# A nanobody against a MazG domain protein

The target is a MazG nucleotide pyrophosphohydrolase domain protein from Hyphomicrobiales. The modelled site spans an N-terminal loop, a helical stretch rich in small and hydrophobic residues, and a helical patch of charged residues and tyrosines. All structures and binding effects here are computed, not measured.

Target sequence: MSSVRPPSILSNRSEQTLNVLEYEFLAEKAAALGRAGDRVGEALGKLNAHQGNGDERRVLLKAAADAVYAYFIQRELCGLRKHDDAIRDYGIPREVLVRLGAA

Starting nanobody (VHH): EVQLVESGGGLVQPGGSLRLSCAASGFTLGNYFMSWVRQAPGKGLEWIGRISIGGYTAYNPSLKSLVTISRDNSKNTLYLQMNSLRAEDTATYYCARSTSAAPILPPLLHVFMTYWGQGTTVTVSS

The two are predicted to dock like this:
Amino acid sequence: MSSVRPPSILSNRSEQTLNVLEYEFLAEKAAALGRAGDRVGEALGKLNAHQGNGDERRVLLKAAADAVYAYFIQRELCGLRKHDDAIRDYGIPREVLVRLGAA
Amino acid sequence: EVQLVESGGGLVQPGGSLRLSCAASGFTLGNYFMSWVRQAPGKGLEWIGRISIGGYTAYNPSLKSLVTISRDNSKNTLYLQMNSLRAEDTATYYCARSTSAAPILPPLLHVFMTYWGQGTTVTVSS
């Protein structure tokens, strides 16, 4: 893993003590949601950087749609039923949105 | 390799202003949510704000009037402008590549930040 460690005083004794199992469960859900969101950003970045309108762009467009679809599913599993804020914050283009769930 | 390097910290007088920079390498900064977080001596982490992939900012309500987050995608650099600084703004300031989540719970802040810089220290003192 190439991640930089967070600062050493991140742990808060009161949160650790009160809700250890609940904290671990919430942390796992948050990490999964975060990974799915990162995949959206990466897929859209590749799509947006691509020049041309050929088969390679179609592959990137499908990859972006798949990533957004998986992310929206993950959001709904975490209780986030509306996605307007995610569409705005990620800058998800309509061409991706019309392809959600398509083969 | 993902790296984030903050700079621009130092000593500033109360009422002063300071702009911090965060140079990103190993990834395209504009493809991710980016956040600023600070930690005052002896205190926990405090989320300052974030900028979304689409360029929309959100701020900690208690700091909103004092800070502005921006980025320059051509330089792969994130910025934090701070104005009207007070002694209580003395802290180590970190940039972080964050997920889409808003700052929900302080115990989960680090879960939403996938990579962190080493920090830059700001001291507000007469």

Numbering is sequential along each chain and follows no antibody scheme. Each variant is made from and compared with the reference, the best design so far, which is initially the starting nanobody.

## CDR3 and the target's N-terminal region

With lysine in place of Arg97 in the binder's CDR3, the variant scores level with the reference. Both side chains are positive, and neither holds a steady contact with the target. The pose shifts, and framework Trp116 leaves target Pro7.

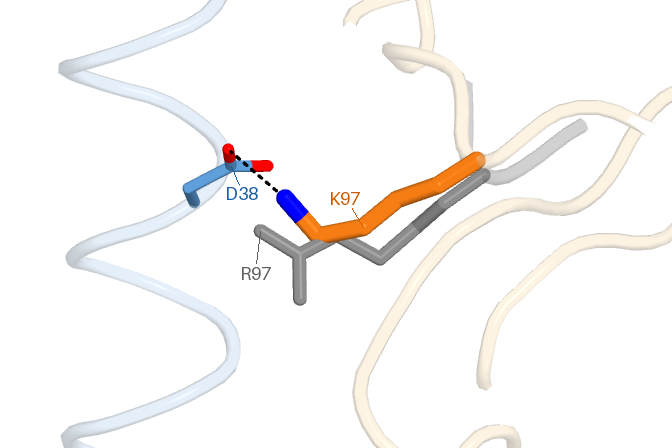
Lysine (orange) in place of Arg97 (gray), with target Asp38 (blue). These views use one predicted model apiece and draw its polar contacts as dashes; a bond that most other predictions lack is treated as absent in the text.

Histidine in place of Tyr115 leaves predicted affinity about the same. The tyrosine rests against target Ser3, whereas the smaller ring finds no lasting partner, and binder His110 comes away from target Pro6. These loop contacts appear to contribute little.

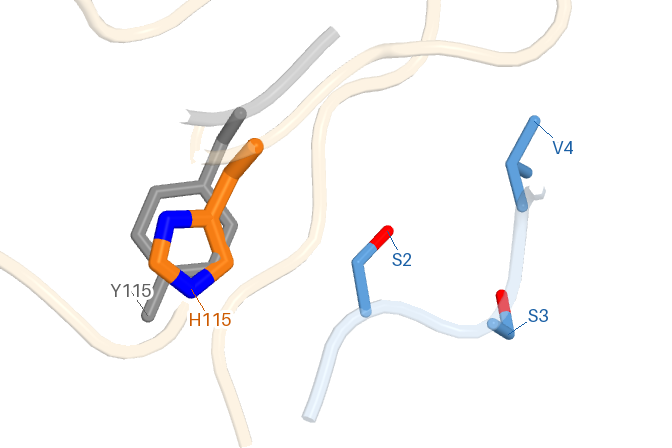
Histidine in place of Tyr115, with target Ser2, Ser3 and Val4.

Phenylalanine in place of Leu108 scores on a par with the reference. The ring lies against target Tyr23, Leu26 and Ala27 just as leucine does, so the extra bulk reaches no new partner.

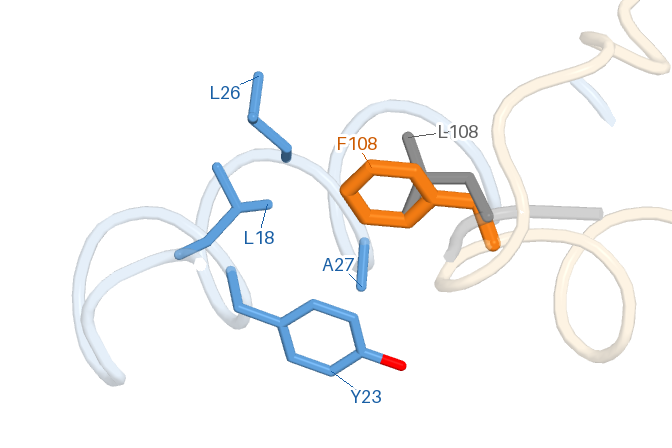
Phenylalanine in place of Leu108, with target Tyr23, Leu26 and Ala27.

Arginine in place of His110 is not expected to change affinity appreciably. Histidine touches target Pro6 and hydrogen-bonds to target Tyr23. The longer, flexible arginine keeps neither interaction and the pose shifts, suggesting that both are dispensable.

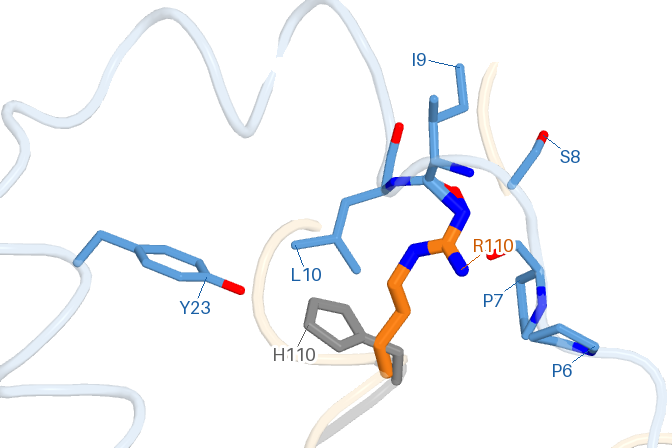
Arginine in place of His110, with target Pro6, Ile9 and Tyr23.

Isoleucine in place of Leu108 ties with the reference. Moving the side chain's branch preserves the packing against target Tyr23, Leu26 and Ala27, a patch that seems to accept several hydrophobic shapes.

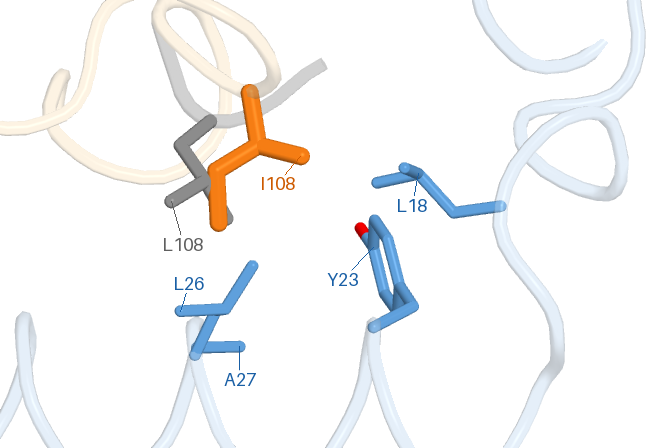
Isoleucine in place of Leu108, with target Tyr23, Leu26 and Ala27.

## The target's Asp89 patch and Tyr23 helix

Arginine in place of Phe33, in CDR1, is expected to reduce affinity. Phenylalanine lies against target Asp89 and Tyr90, while the arginine variant cannot be placed reliably on the target. A positive charge might seem suited to the aspartate, but the aromatic surface probably matters more.

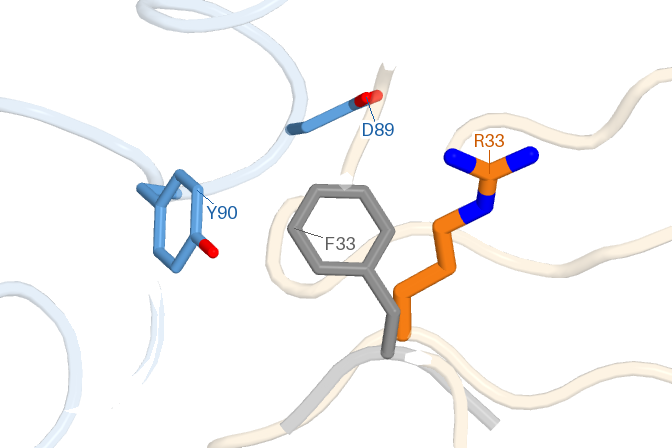
Arginine in place of Phe33, with target Asp89 and Tyr90.

Leucine in place of Val111, in CDR3, makes no clear difference to predicted affinity. Valine touches target Ala27 and Ala31, and leucine keeps only Ala27. Elsewhere, binder Glu1 and Gln3 pick up target Ser2, while binder His110 loses target Pro6.

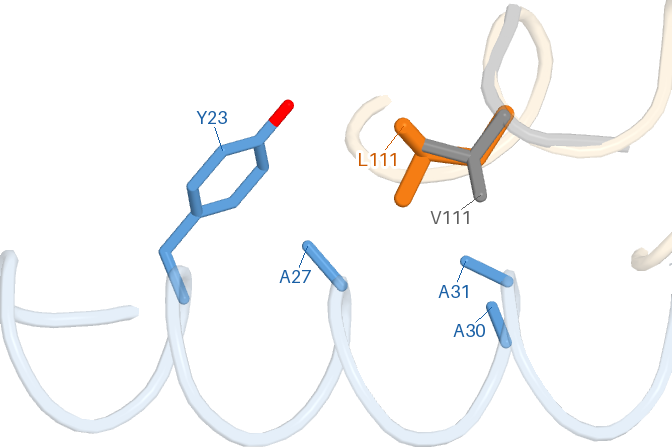
Leucine in place of Val111, with target Ala27, Ala30 and Ala31.

A variant combining phenylalanine in place of Leu108 with glycine in place of His110 scores much like the reference. The phenylalanine covers target Tyr23 and Leu26 but not Ala27, and glycine gives up the histidine's contacts with target Pro6 and Tyr23. Even removing this side chain is tolerated.

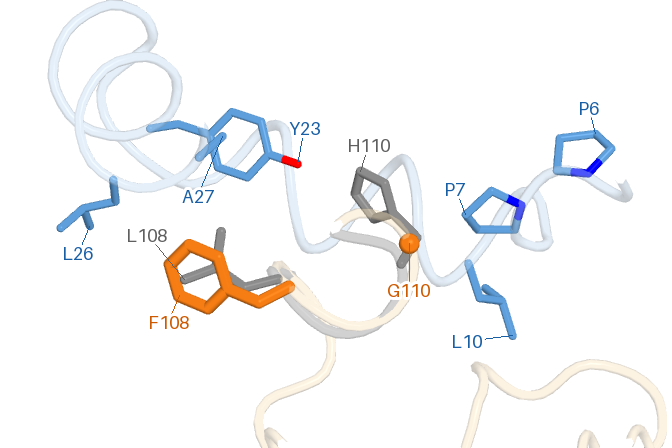
Phenylalanine in place of Leu108 and glycine in place of His110, with target Pro6, Tyr23 and Leu26.

Asparagine in place of Ser52, in CDR2, scores below the reference. Serine sits against target Asp89 and hydrogen-bonds to its backbone. With asparagine, the modelled binding arrangement is uncertain, so the cause can only be inferred: the larger amide may not fit where a short hydroxyl does.

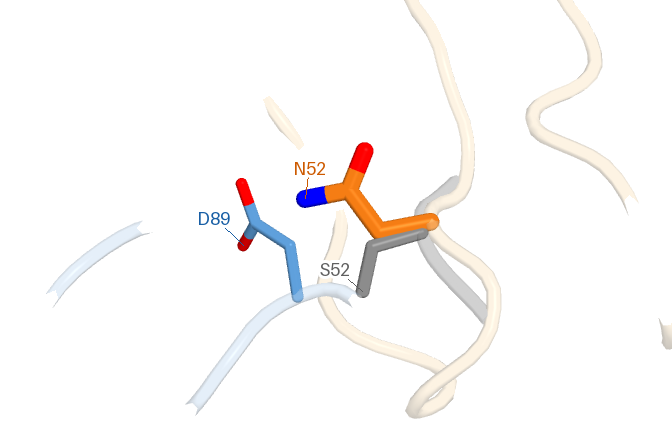
Asparagine in place of Ser52, with target Asp89.

Together, glutamate in place of Gly54 in CDR2 and glutamate in place of Pro107 in CDR3 leave expected affinity essentially unchanged. Glu54 keeps the backbone hydrogen bond to target Asp89 and adds packing against Asp89 and Gly91. Glu107 still touches target Tyr23, but loses the backbone hydrogen bond to it and the contact with target Glu15. The pose shifts, and some packing on target Pro6 and Pro7 is lost. Gains and losses may cancel, and the starting nanobody remains the reference.

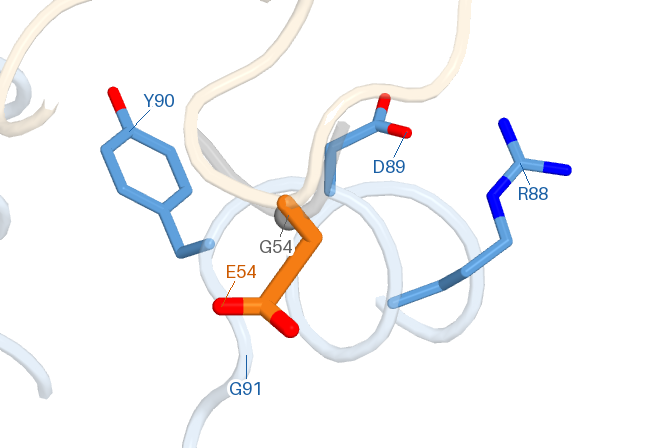
Glutamate in place of Gly54, with target Asp89, Tyr90 and Gly91.

Proline in place of Ile53, in CDR2, is expected to enhance affinity greatly, and this variant becomes the reference. The contacts do not explain the gain. Proline keeps the packing on target Tyr90 but, lacking an amide hydrogen, loses the backbone hydrogen bond to target Asp89. Binder Arg50 also loses its salt bridge to Asp89, and binder His110 leaves target Pro6. One possibility is that the ring holds CDR2 in a shape suited to this patch.

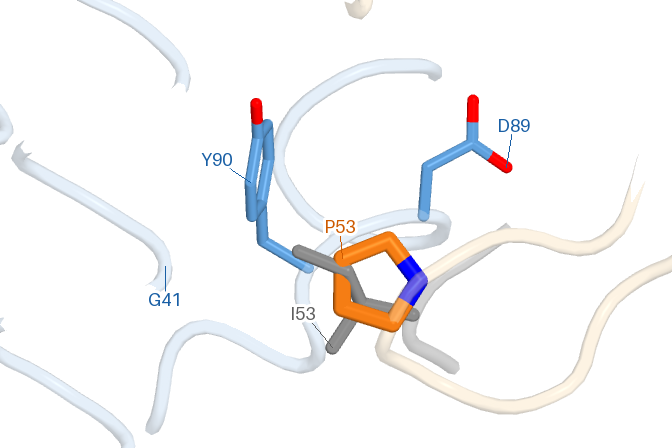
Proline in place of Ile53, with target Gly41, Asp89 and Tyr90.

## The target's charged helical surface

Glutamate in place of Ser100, in CDR3, scores above the reference and is carried forward with Pro53. Serine hydrogen-bonds to target Tyr71 and touches target Tyr90. In a shifted pose, glutamate gives up Tyr90, keeps a hydrogen bond to Tyr71 and forms a salt bridge with target Arg75. Its longer reach and complementary charge are the likely source of the gain.

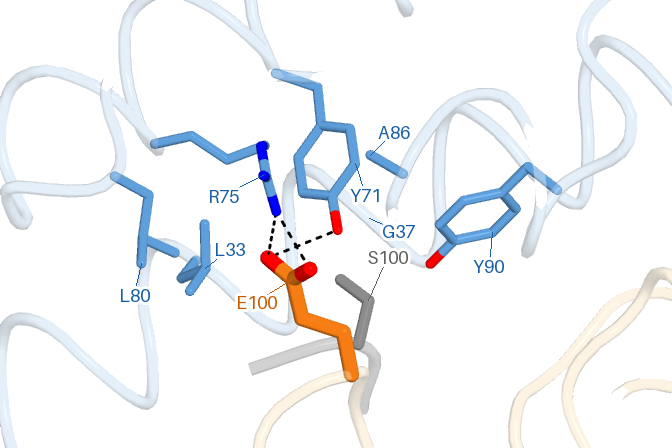
Glutamate in place of Ser100, with target Tyr71, Arg75 and Tyr90.

With lysine in place of Tyr56, in CDR2, the variant scores far below the reference. The tyrosine ring lies against target Arg88, whereas lysine brings a positive charge close to that arginine and probably repels it. Binder Tyr32 also loses its hydrogen bond and packing with target Glu42, so the disturbance extends into CDR1.

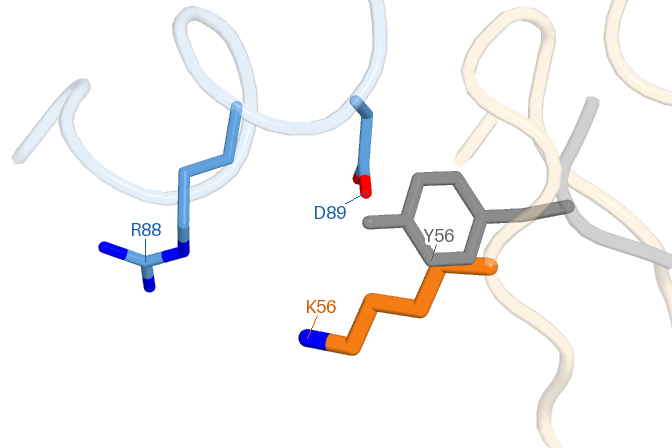
Lysine in place of Tyr56, with target Arg88 and Asp89.

Pairing alanine in place of Gly54 in CDR2 with leucine in place of Ala101 in CDR3 is expected to enhance affinity, and both replacements join the reference. Ala54 retains the backbone hydrogen bond to target Asp89 and now also rests against that residue. Leu101 reaches target Leu33, where alanine had no steady partner. Either added contact could help by burying more surface, and neither replacement is tested alone.

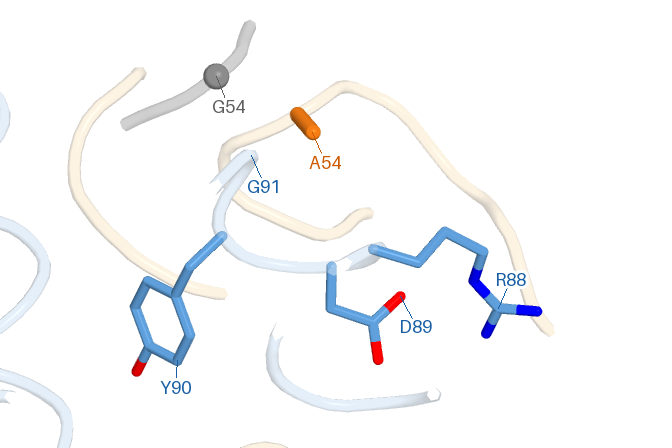
Alanine in place of Gly54, with target Arg88, Asp89 and Gly91.

In CDR1, phenylalanine in place of Tyr32 together with tyrosine in place of Phe33 scores below the reference. Phe32 keeps the packing on target Asp38 and Glu42 and adds Gly41, but has no hydroxyl to bond with Glu42. Tyr33 stays against target Asp89 and Tyr90 and gains a hydrogen bond to Asp89. The lost bond may outweigh the new one, or burying a hydroxyl at position 33 may be costly; this variant cannot separate the two.

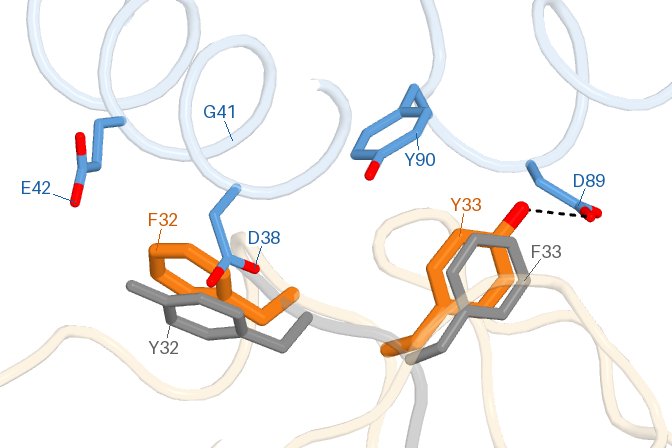
Phenylalanine in place of Tyr32 and tyrosine in place of Phe33, with target Asp38, Glu42, Asp89 and Tyr90.

## The middle of CDR3

Valine in place of Pro107 scores about even with the reference and is not kept. A backbone hydrogen bond to target Tyr23 gives way to nonpolar contact with target Ile9 and Tyr23, apparently a neutral trade.

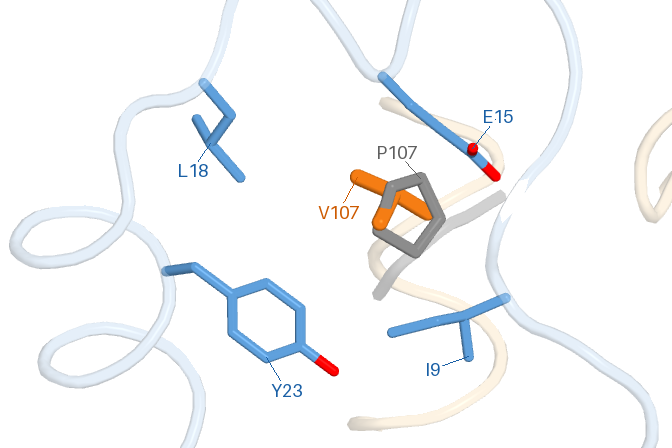
Valine in place of Pro107, with target Ile9, Glu15 and Tyr23.

With leucine in place of Pro106 and proline in place of Leu108, predicted affinity holds steady and the reference stands. As the pose shifts, position 106 goes from grazing target Glu15 to grazing target Ser2. Pro108 keeps target Tyr23 but no longer reaches Leu26. This stretch again seems able to rearrange at little cost.

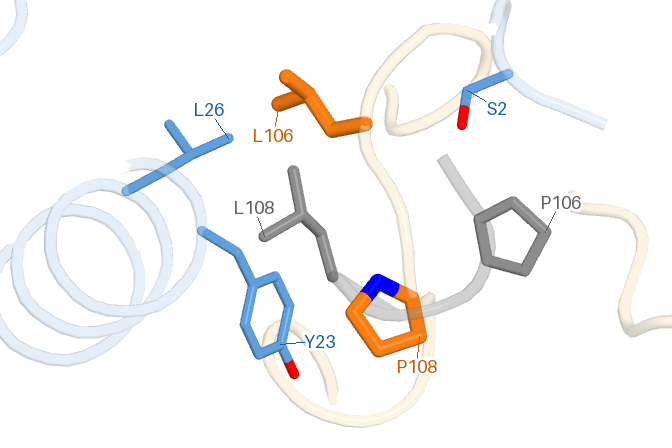
Leucine in place of Pro106 and proline in place of Leu108, with the old binder laid onto the new pose beside target Ser2, Tyr23 and Leu26.

## The whole interface

The best design carries proline in place of Ile53, alanine in place of Gly54, glutamate in place of Ser100 and leucine in place of Ala101. It scores far above the starting nanobody, and its interface is predicted with confidence.

Final sequence: EVQLVESGGGLVQPGGSLRLSCAASGFTLGNYFMSWVRQAPGKGLEWIGRISPAGYTAYNPSLKSLVTISRDNSKNTLYLQMNSLRAEDTATYYCARSTELAPILPPLLHVFMTYWGQGTTVTVSS

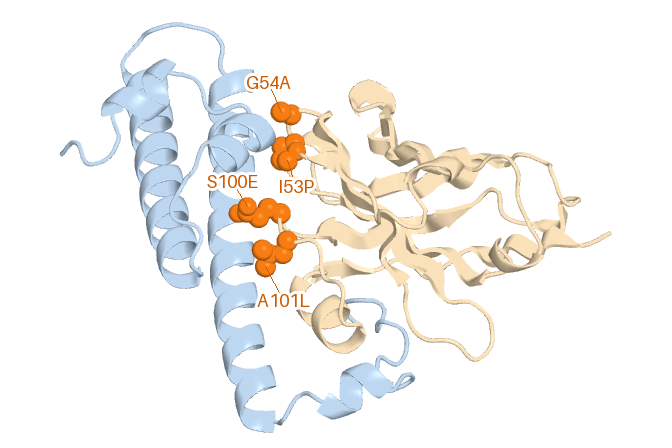
The final complex, with the target pale blue, the binder pale orange and the side chains that differ from the start as orange spheres.

The predictions favor a close fit of CDR1 and CDR2 around target Arg88, Asp89 and Tyr90. On the binder, that means phenylalanine at 33, a small hydrogen-bonding serine at 52, proline at 53 and tyrosine at 56, with Tyr32 offering its hydroxyl to target Glu42. In CDR3, they favor an acidic side chain at 100 that reaches target Tyr71 and Arg75. Alanine at 54 and leucine at 101 are favored as a pair, packing on target Asp89 and Leu33 respectively.

Binder positions 106 to 108, 110, 111 and 115 tolerate the replacements tried, without predicted gain. Position 97 accepts lysine in the starting nanobody, but Arg97 forms a salt bridge with target Asp38 in the final design, so that tolerance may not carry over.

The predictions argue against a positive charge at 56 above all, and also against arginine at 33, asparagine at 52, and exchanging the aromatic residues at 32 and 33. Overall, they favor shape and charge matched to the target's charged helical surface over simply adding contacts.